User: How does this starting nanobody sit on its target, a CENP-V/GFA domain-containing protein from Pseudomonadota?

Target: MTLEATCCCKQISITLSDKPEMNSVCNCTNCKQRTGSAFGISTYFKTNAVLEKSGETKIYKFWHKEQDHEQNRHFCTQCGTTLYWTISTMPNLIGVAGGCFSASEIVEPTHTLNNSNKCQWISFPSNWQVQE

Nanobody: QVQLQESGGGLVQAGGSLRLSCAASGSISSIRTTGWYRQAPGKLRELVAAIDKDGDLFYADSVKGRFTISRDNAKNTVYLQMNSLKAEDTAVYYCNALLFEGLLFDSYWGQGTQVTVSS

This is the structural model for those sequences.
């Protein structure tokens, strides 16, 4: 099974050879700001599942003060889409923006995180687990 | 809940060796990855080496070829063998356990052990 995520302009892509380790909706402010959306979809894979990374990215590197870790976000130099990232406390894992997979390839999330910050007008499937 | 106890730090001359131990207790079945991190005075904490539940390894470029991470599952202990030590390796070394339980990642830290490399 091969999955591919791409940025808006298609310049950058990442191809994965296996299903994700974790797939969640995150309602935290940081994920909302990353996406410009009411939530983000964080799809985590083992780094050895990466078959190919194509195109030119830049890295937004920052220290997450509250969680005491370093995050490296890779975004497209042409369109600005943040396509994938790494977190220093999650070694051998790579996060991919779940909304950047094609509709036929997007894996349904299994749970939501940071639910106290969920937009009131959004309802997620009742069979998903809810975590704060 | 996971508790981590580091040991094995100390003073060693450049070129020497030390072995750090990180013993885990509590809800250890949920541990996905155990990693060693280090923090020198005035610097941010950095990842040094890690081993995951499948045995896959990570090493920072600065320690490749000199440090070896390993695990003894019977003792629930992860080791960091540090060879060919340099003054730049002087830091407090922390063990971290990344848990994946109930579809949630969570992270637990040990108290740290000092490693000092003298010239």
């Amino acid at each position: 099974m091969t999955l591919e995520a791409t940025c808006c302009c298609k310049q950058i892509s990442i191809t994965l050879s296996d299903k994700p380790e974790m797939n969640s909706v995150c309602n935290c402010t940081n994920c909302k700001q990353r996406t410009g959306s009411a939530f983000g979809i964080s799809t985590y894979f083992k780094t050895n599942a990466v078959l190919e990374k194509s195109g030119e990215t830049k890295i937004y590197k920052f220290w997450h003060k509250e969680q005491d870790h370093e995050q490296n976000r890779h975004f497209c130099t042409q369109c600005g889409t943040t396509l994938y990232w790494t977190i220093s406390t999650m070694p051998n894992l790579i996060g991919v923006a779940g909304g950047c997979f094609s509709a036929s390839e997007i894996v349904e999330p299994t749970h939501t995180l940071n639910n106290s910050n969920k937009c009131q007008w959004i309802s997620f499937p009742s069979n998903w687990q809810v975590q704060e | 809940q996971v508790q981590l106890q580091e040991s094995g730090g100390g003073l060693v001359q450049a070129g020497g060796s030390l072995r750090l131990s990180c013993a885990a207790s509590g809800s250890i079945s949920s541990i996905r990855t155990t990693g060693w991190y280090r923090q020198a005075p005035g610097k941010l904490r950095e990842l040094v080496a890690a081993i995951d539940k499948d045995g896959d390894l990570f090493y920072a470029d600065s320690v490749k070829g000199r440090f070896t991470i390993s695990r003894d599952n019977a003792k629930n202990t992860v080791y960091l063998q540090m060879n060919s030590l340099k003054a730049e390796d002087t830091a407090v070394y922390y063990c971290n356990a990344l848990l994946f339980e109930g579809l949630l990642f969570d992270s637990y830290w040990g108290q740290g052990t000092q490693v000092t490399v003298s010239s």

Expert: All structures and binding effects here are computed, not measured. Numbering is sequential along each chain. The binder's Asp52, Asp54 and Asp56 form salt bridges with target Lys46. Its framework, with help from the CDRs, covers the target's Ser88–Asn92 loop, while CDR3 lies against target Met22, His111 and Gln131.

User: Take histidine in place of Asp56, which bonds to target Lys46 and Asn48, and arginine in place of Phe100, which rests on target Met22. How well does this mutant bind?

Expert: Probably far less well. Arg100 hydrogen-bonds to target Glu21's backbone, but His56 finds no steady partner. Losing the acid beside Lys46 is a plausible cause.

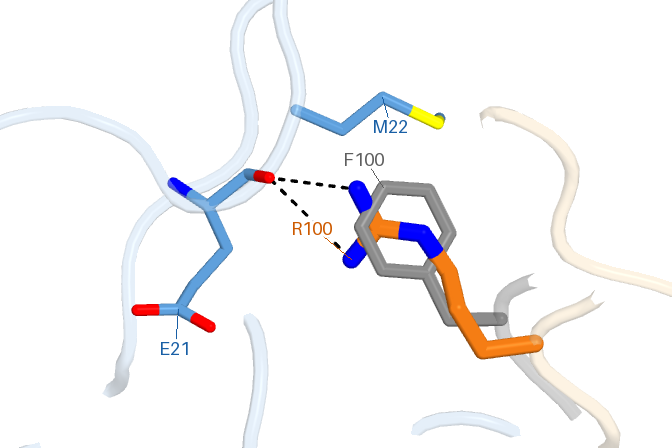
Arginine in place of Phe100 near target Glu21 and Met22, with the old side chain gray, the new orange and target residues blue. Each close-up shows one of several predicted models, with close polar atoms joined by dashes; the text follows the consensus of the predictions, so the two can differ.

User: Back on the starting design, Asn96 and Ser107 make no steady target contact. Does leucine in place of Asn96, with methionine in place of Ser107, strengthen binding?

Expert: No, predicted binding gets much weaker. The mutant cannot be placed reliably on the target, so contacts offer no explanation.

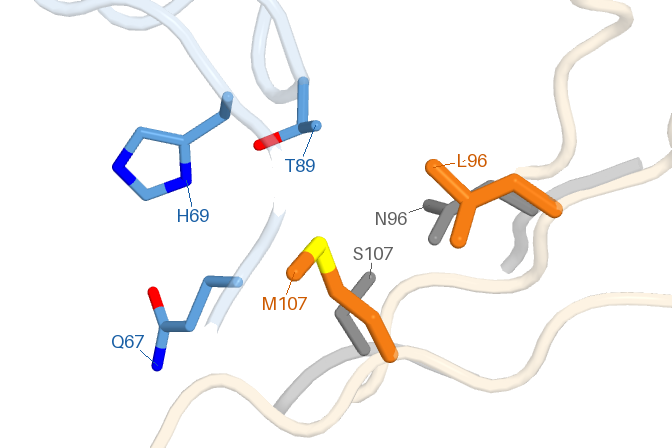
Leucine in place of Asn96 and methionine in place of Ser107, with target Gln67, His69 and Thr89.

User: Gly102 grazes target Gln129, while Leu103 lies against target Thr110, His111 and Gln129. What is the net effect of tyrosine in place of Gly102 and isoleucine in place of Leu103?

Expert: A predicted loss. Tyr102 only brushes target His111, and Ile103 lacks leucine's backbone hydrogen bond to it. Stiffer residues may hinder this loop's fit.

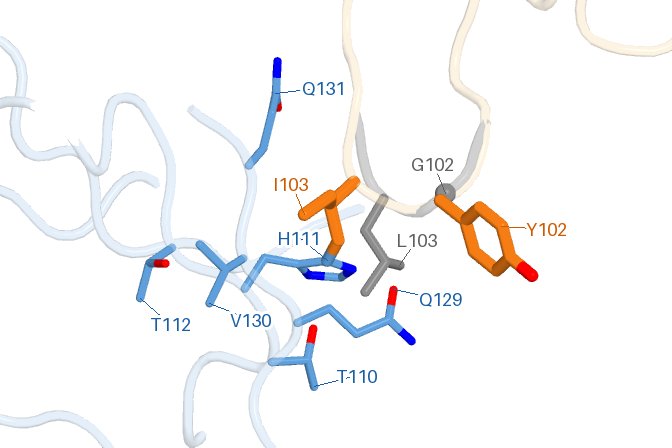
Tyrosine in place of Gly102 and isoleucine in place of Leu103, near target His111 and Gln129.

User: Phe58 only skims target Asn92. Does valine in place of Phe58, with glycine in place of that same Leu103, weaken binding?

Expert: No, it is predicted to strengthen it, and this mutant becomes the running best. Both new residues make little contact, but the binder's Gly102 now takes the backbone hydrogen bond to target His111. Glycine may let CDR3 settle more comfortably.

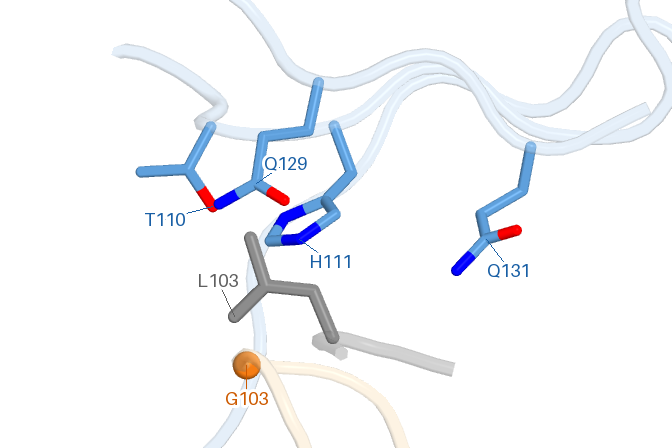
Glycine in place of Leu103, near target Thr110, His111 and Gln129.

User: Asp52 now hydrogen-bonds to target Asn92, and Val58 grazes target Pro91 and Asn92. Would histidine in place of Asp52 and leucine in place of Val58 improve our hit?

Expert: No, a predicted setback. His52 keeps the bond and Leu58 meets Pro91, but the binder's Asp54 and Arg45 lose their salt bridges, perhaps outweighing the added packing.

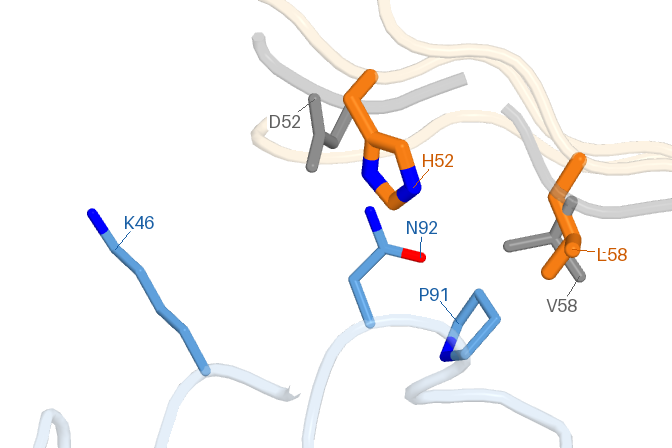
Histidine in place of Asp52 and leucine in place of Val58, with target Lys46, Pro91 and Asn92.

User: Try aspartate in place of Gly102, the partner of target His111, and phenylalanine in place of Leu104, which touches target Met22, His111, Leu113 and Gln131. How does it bind?

Expert: Probably about as well as before, so the running best stands. Asp102 preserves the backbone bond, and Phe104 trades target Met22 for Gln129, apparently an even exchange.

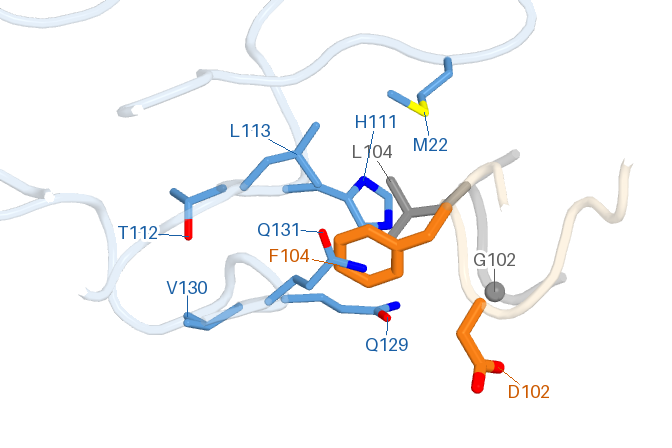
Aspartate in place of Gly102 and phenylalanine in place of Leu104, near target His111, Leu113 and Gln131.

User: Leu98 rests on target Met90, and Phe100 now skims target Glu21 and Met22. Does aspartate in place of Leu98, with tryptophan in place of Phe100, strengthen binding?

Expert: No, modelled binding falls sharply. Trp100 leans on Met22, while Asp98 presses a charge against the nonpolar Met90, which is likely costly.

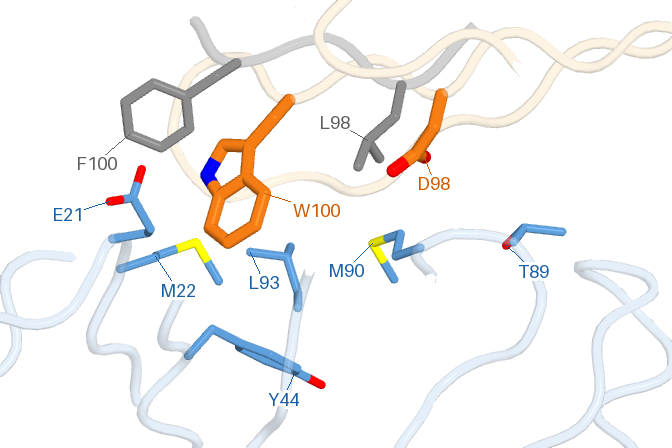
Aspartate in place of Leu98 and tryptophan in place of Phe100, near target Met22 and Met90.

User: Ala50 sits against target Pro91, and Gly102 still bonds to target His111. What comes of isoleucine in place of Ala50 and glutamine in place of Gly102?

Expert: A net loss in predicted binding. Gln102 keeps the bond and Ile50 also reaches target Asn92, but CDR3 loses packing on target Glu21 and Met22. Extra bulk may shift the binder.

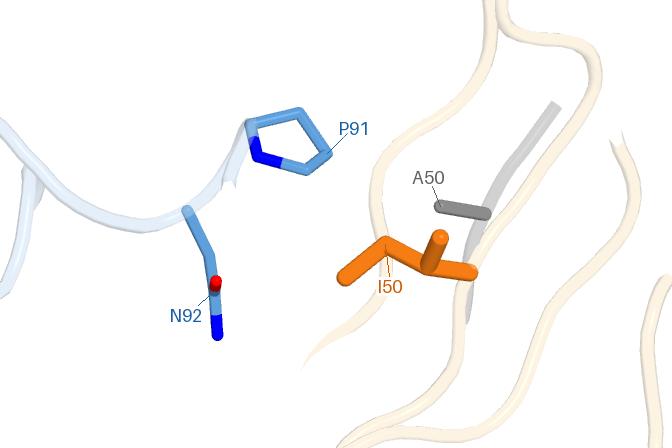
Isoleucine in place of Ala50, beside target Pro91 and Asn92.

User: Asp54 pairs with target Lys46, while Gly103 brushes target Met22 and His111. Does methionine in place of Asp54, with proline in place of Gly103, weaken binding?

Expert: Yes, greatly, by prediction. Pro103 takes over the backbone bond to His111, but Met54 cannot form a salt bridge. Lost charge and a more rigid loop could both contribute.

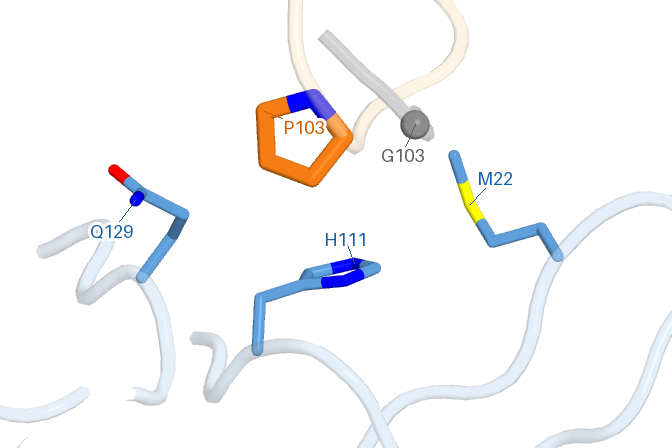
Proline in place of Gly103, near target Met22, His111 and Gln129.

User: Thr33 touches target Pro91, and Leu104 spans target Met22, His111, Leu113 and Gln131. Would glutamate in place of Thr33 and alanine in place of Leu104 be an improvement?

Expert: Yes, a predicted improvement, and the new running best. Ala104 retains only Leu113, but Glu33 adds packing and a hydrogen bond with target Asn92, and the binder's Asp52 regains target Lys46. That fuller polar network may explain the gain.

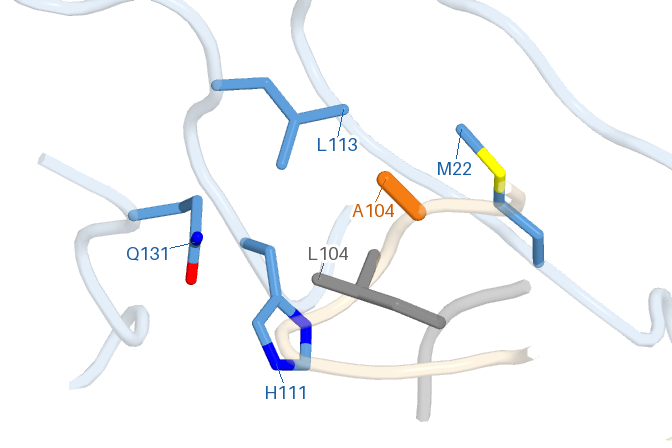
Alanine in place of Leu104, with target Met22, His111, Leu113 and Gln131.

User: Arg32 forms a salt bridge with target Glu21, and Ser107 grazes target Gln67 and Thr89. With leucine in place of Arg32 and arginine in place of Ser107, how is binding?

Expert: Probably weaker. Arg107 hydrogen-bonds to both those neighbors, but Leu32 has no steady contact, so the bridge seems to go without a local replacement.

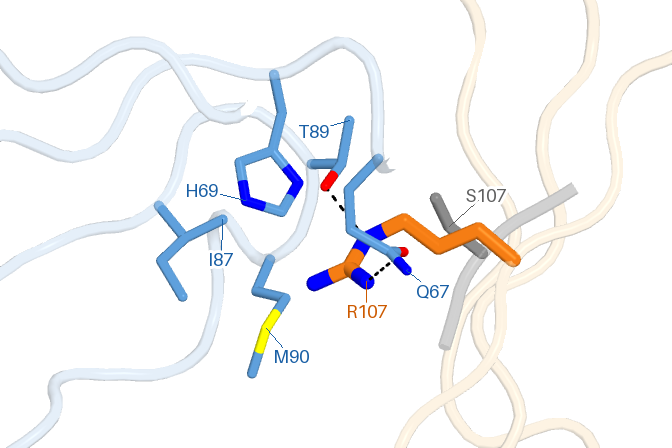
Arginine in place of Ser107, near target Gln67, Thr89 and Met90.

User: Glu33 holds target Pro91 and Asn92, and Gly103's backbone now bonds to target Ser24. Does threonine in place of Glu33, with phenylalanine in place of Gly103, strengthen binding?

Expert: No, computed binding gets weaker. Phe103 leaves Ser24 for target His111, Gln129 and Gln131. Thr33 keeps only Pro91, perhaps being too short to reach Asn92.

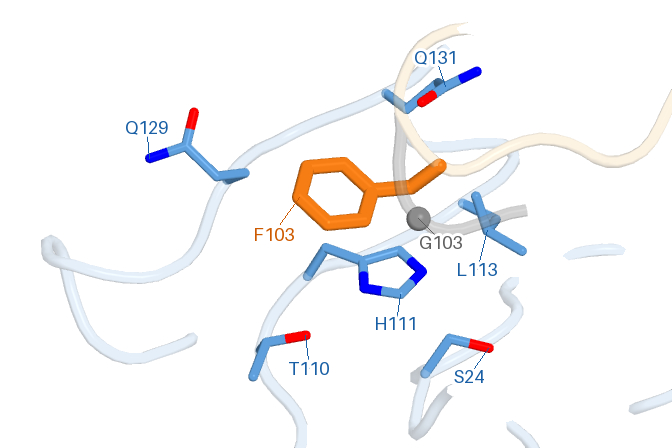
Phenylalanine in place of Gly103, near target Ser24, His111, Gln129 and Gln131.

User: Asp56 bonds to target Lys46, Asn48 and Asn92. What is the net effect of threonine in place of Asp56, plus isoleucine in place of that same Glu33?

Expert: A large predicted loss. Ile33 touches only target Pro91, Thr56 merely brushes Asn92, and the binder's Asp52 lets go of Lys46. Removing both acids seems to unravel the polar network.

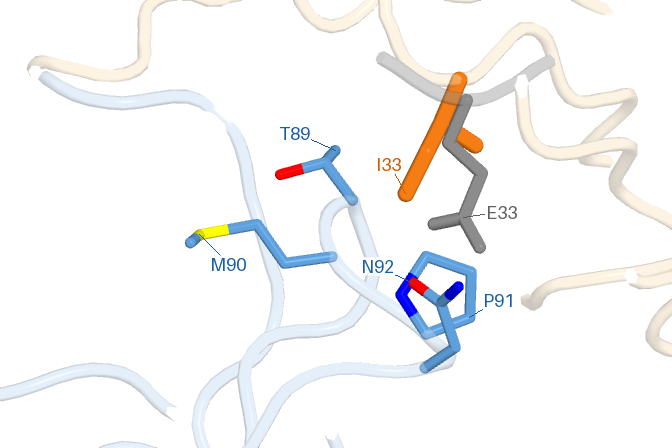
Isoleucine in place of Glu33, near target Pro91 and Asn92.

User: Ala50 now just grazes target Pro91, and Ala104 touches target Leu113. Does tryptophan in place of Ala50, with isoleucine in place of Ala104, weaken binding?

Expert: Yes, severely in the model. Ile104 moves to target Met22, His111 and Gln131. Trp50 covers Pro91 while the binder's Glu33 loses its packing there and on target Asn92, suggesting crowding.

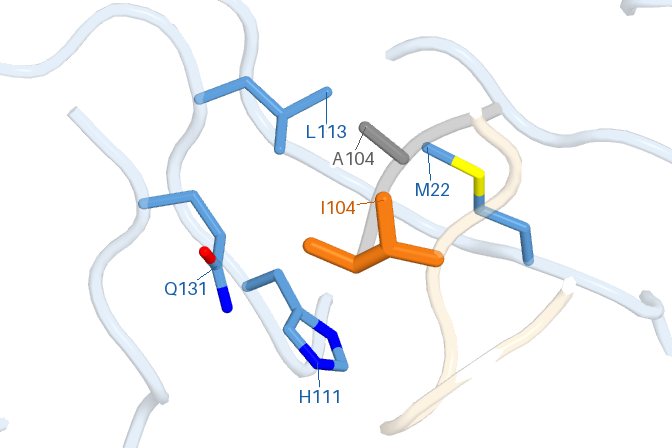
Isoleucine in place of Ala104, with target Met22, His111, Leu113 and Gln131.

User: Would isoleucine in place of Ala104 improve our hit alongside serine in place of Glu33, the partner of target Pro91 and Asn92?

Expert: No, a predicted setback. Ile104 again leaves target Leu113, and Ser33 only skims Pro91. The missing link to Asn92 may matter, though the shared isoleucine could also be responsible.

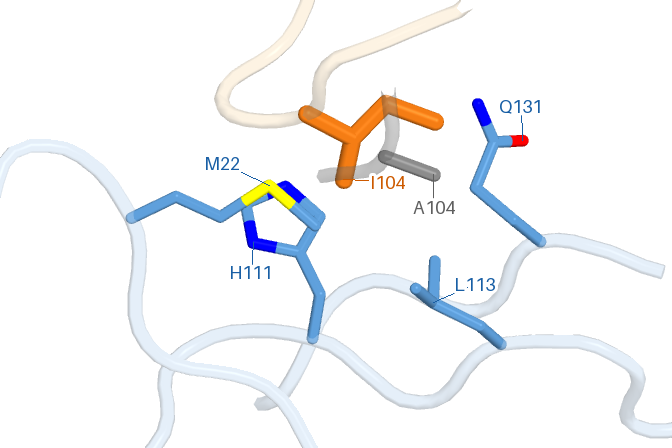
Isoleucine in place of Ala104 in this mutant, near target Met22, Leu113 and Gln131.

User: Arg32 still pairs with target Glu21, and Phe100 rests on target Met22. How well does the mutant with phenylalanine in place of Arg32 and lysine in place of Phe100 bind?

Expert: Probably better, making it the running best. Phe32 lies against target Glu21 and Leu93, contacts that leucine missed. Lys100 keeps Met22 and hydrogen-bonds to Glu21's backbone, while the binder's Glu101 and Gly103 gain backbone bonds to target Gln131. Together these may more than repay the lost salt bridge.

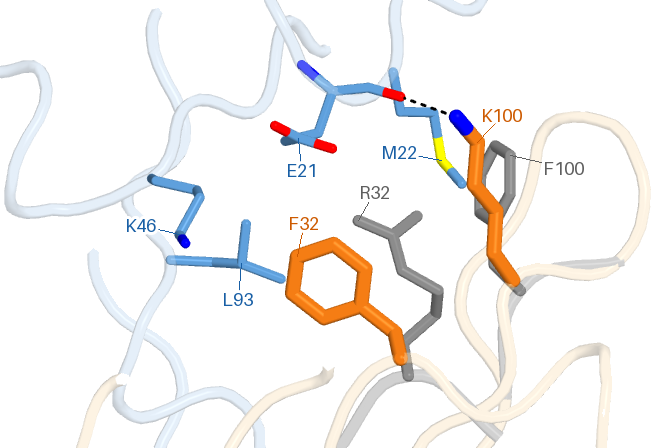
Phenylalanine in place of Arg32 and lysine in place of Phe100, near target Glu21, Met22 and Leu93.

User: Which design is best overall?

Expert: That last mutant, predicted to bind far better than the start, with a confidently modelled interface. It carries forward Phe32, Glu33, Val58, Lys100, Gly103 and Ala104.

Final sequence: QVQLQESGGGLVQAGGSLRLSCAASGSISSIFETGWYRQAPGKLRELVAAIDKDGDLVYADSVKGRFTISRDNAKNTVYLQMNSLKAEDTAVYYCNALLKEGGAFDSYWGQGTQVTVSS

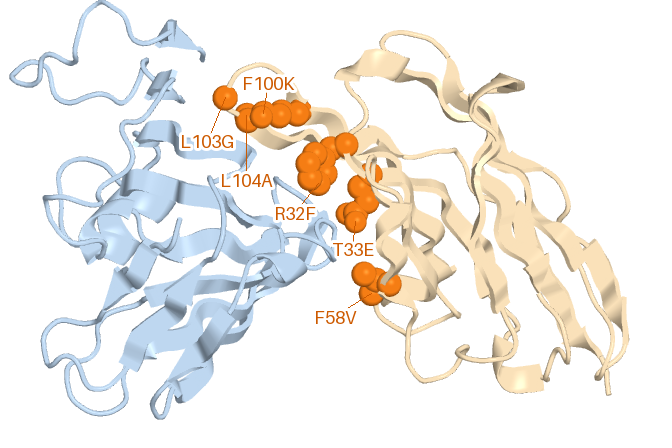
The whole final complex, with the target pale blue, the binder pale orange and side chains that differ from the start as orange spheres.

User: What does this target want from a binder?

Expert: Changes came in pairs, so individual credit is uncertain. The predictions favor acids at binder positions 52, 54 and 56 around target Lys46, and glutamate at 33 reaching target Asn92. They favor keeping nonpolar Leu98 and Phe105 on target Met90, with the framework's Tyr37, Leu47 and Trp109 along the same loop and Arg45 paired with target Asp68. Near target Glu21 and Met22, they favor phenylalanine at 32 together with lysine at 100. In CDR3, glycine at 103 and alanine at 104 seem to let the backbone approach target Ser24, His111 and Gln131.

The predictions argue against removing those acids, putting a charge at 98, adding bulk at 50, or stiffening 103.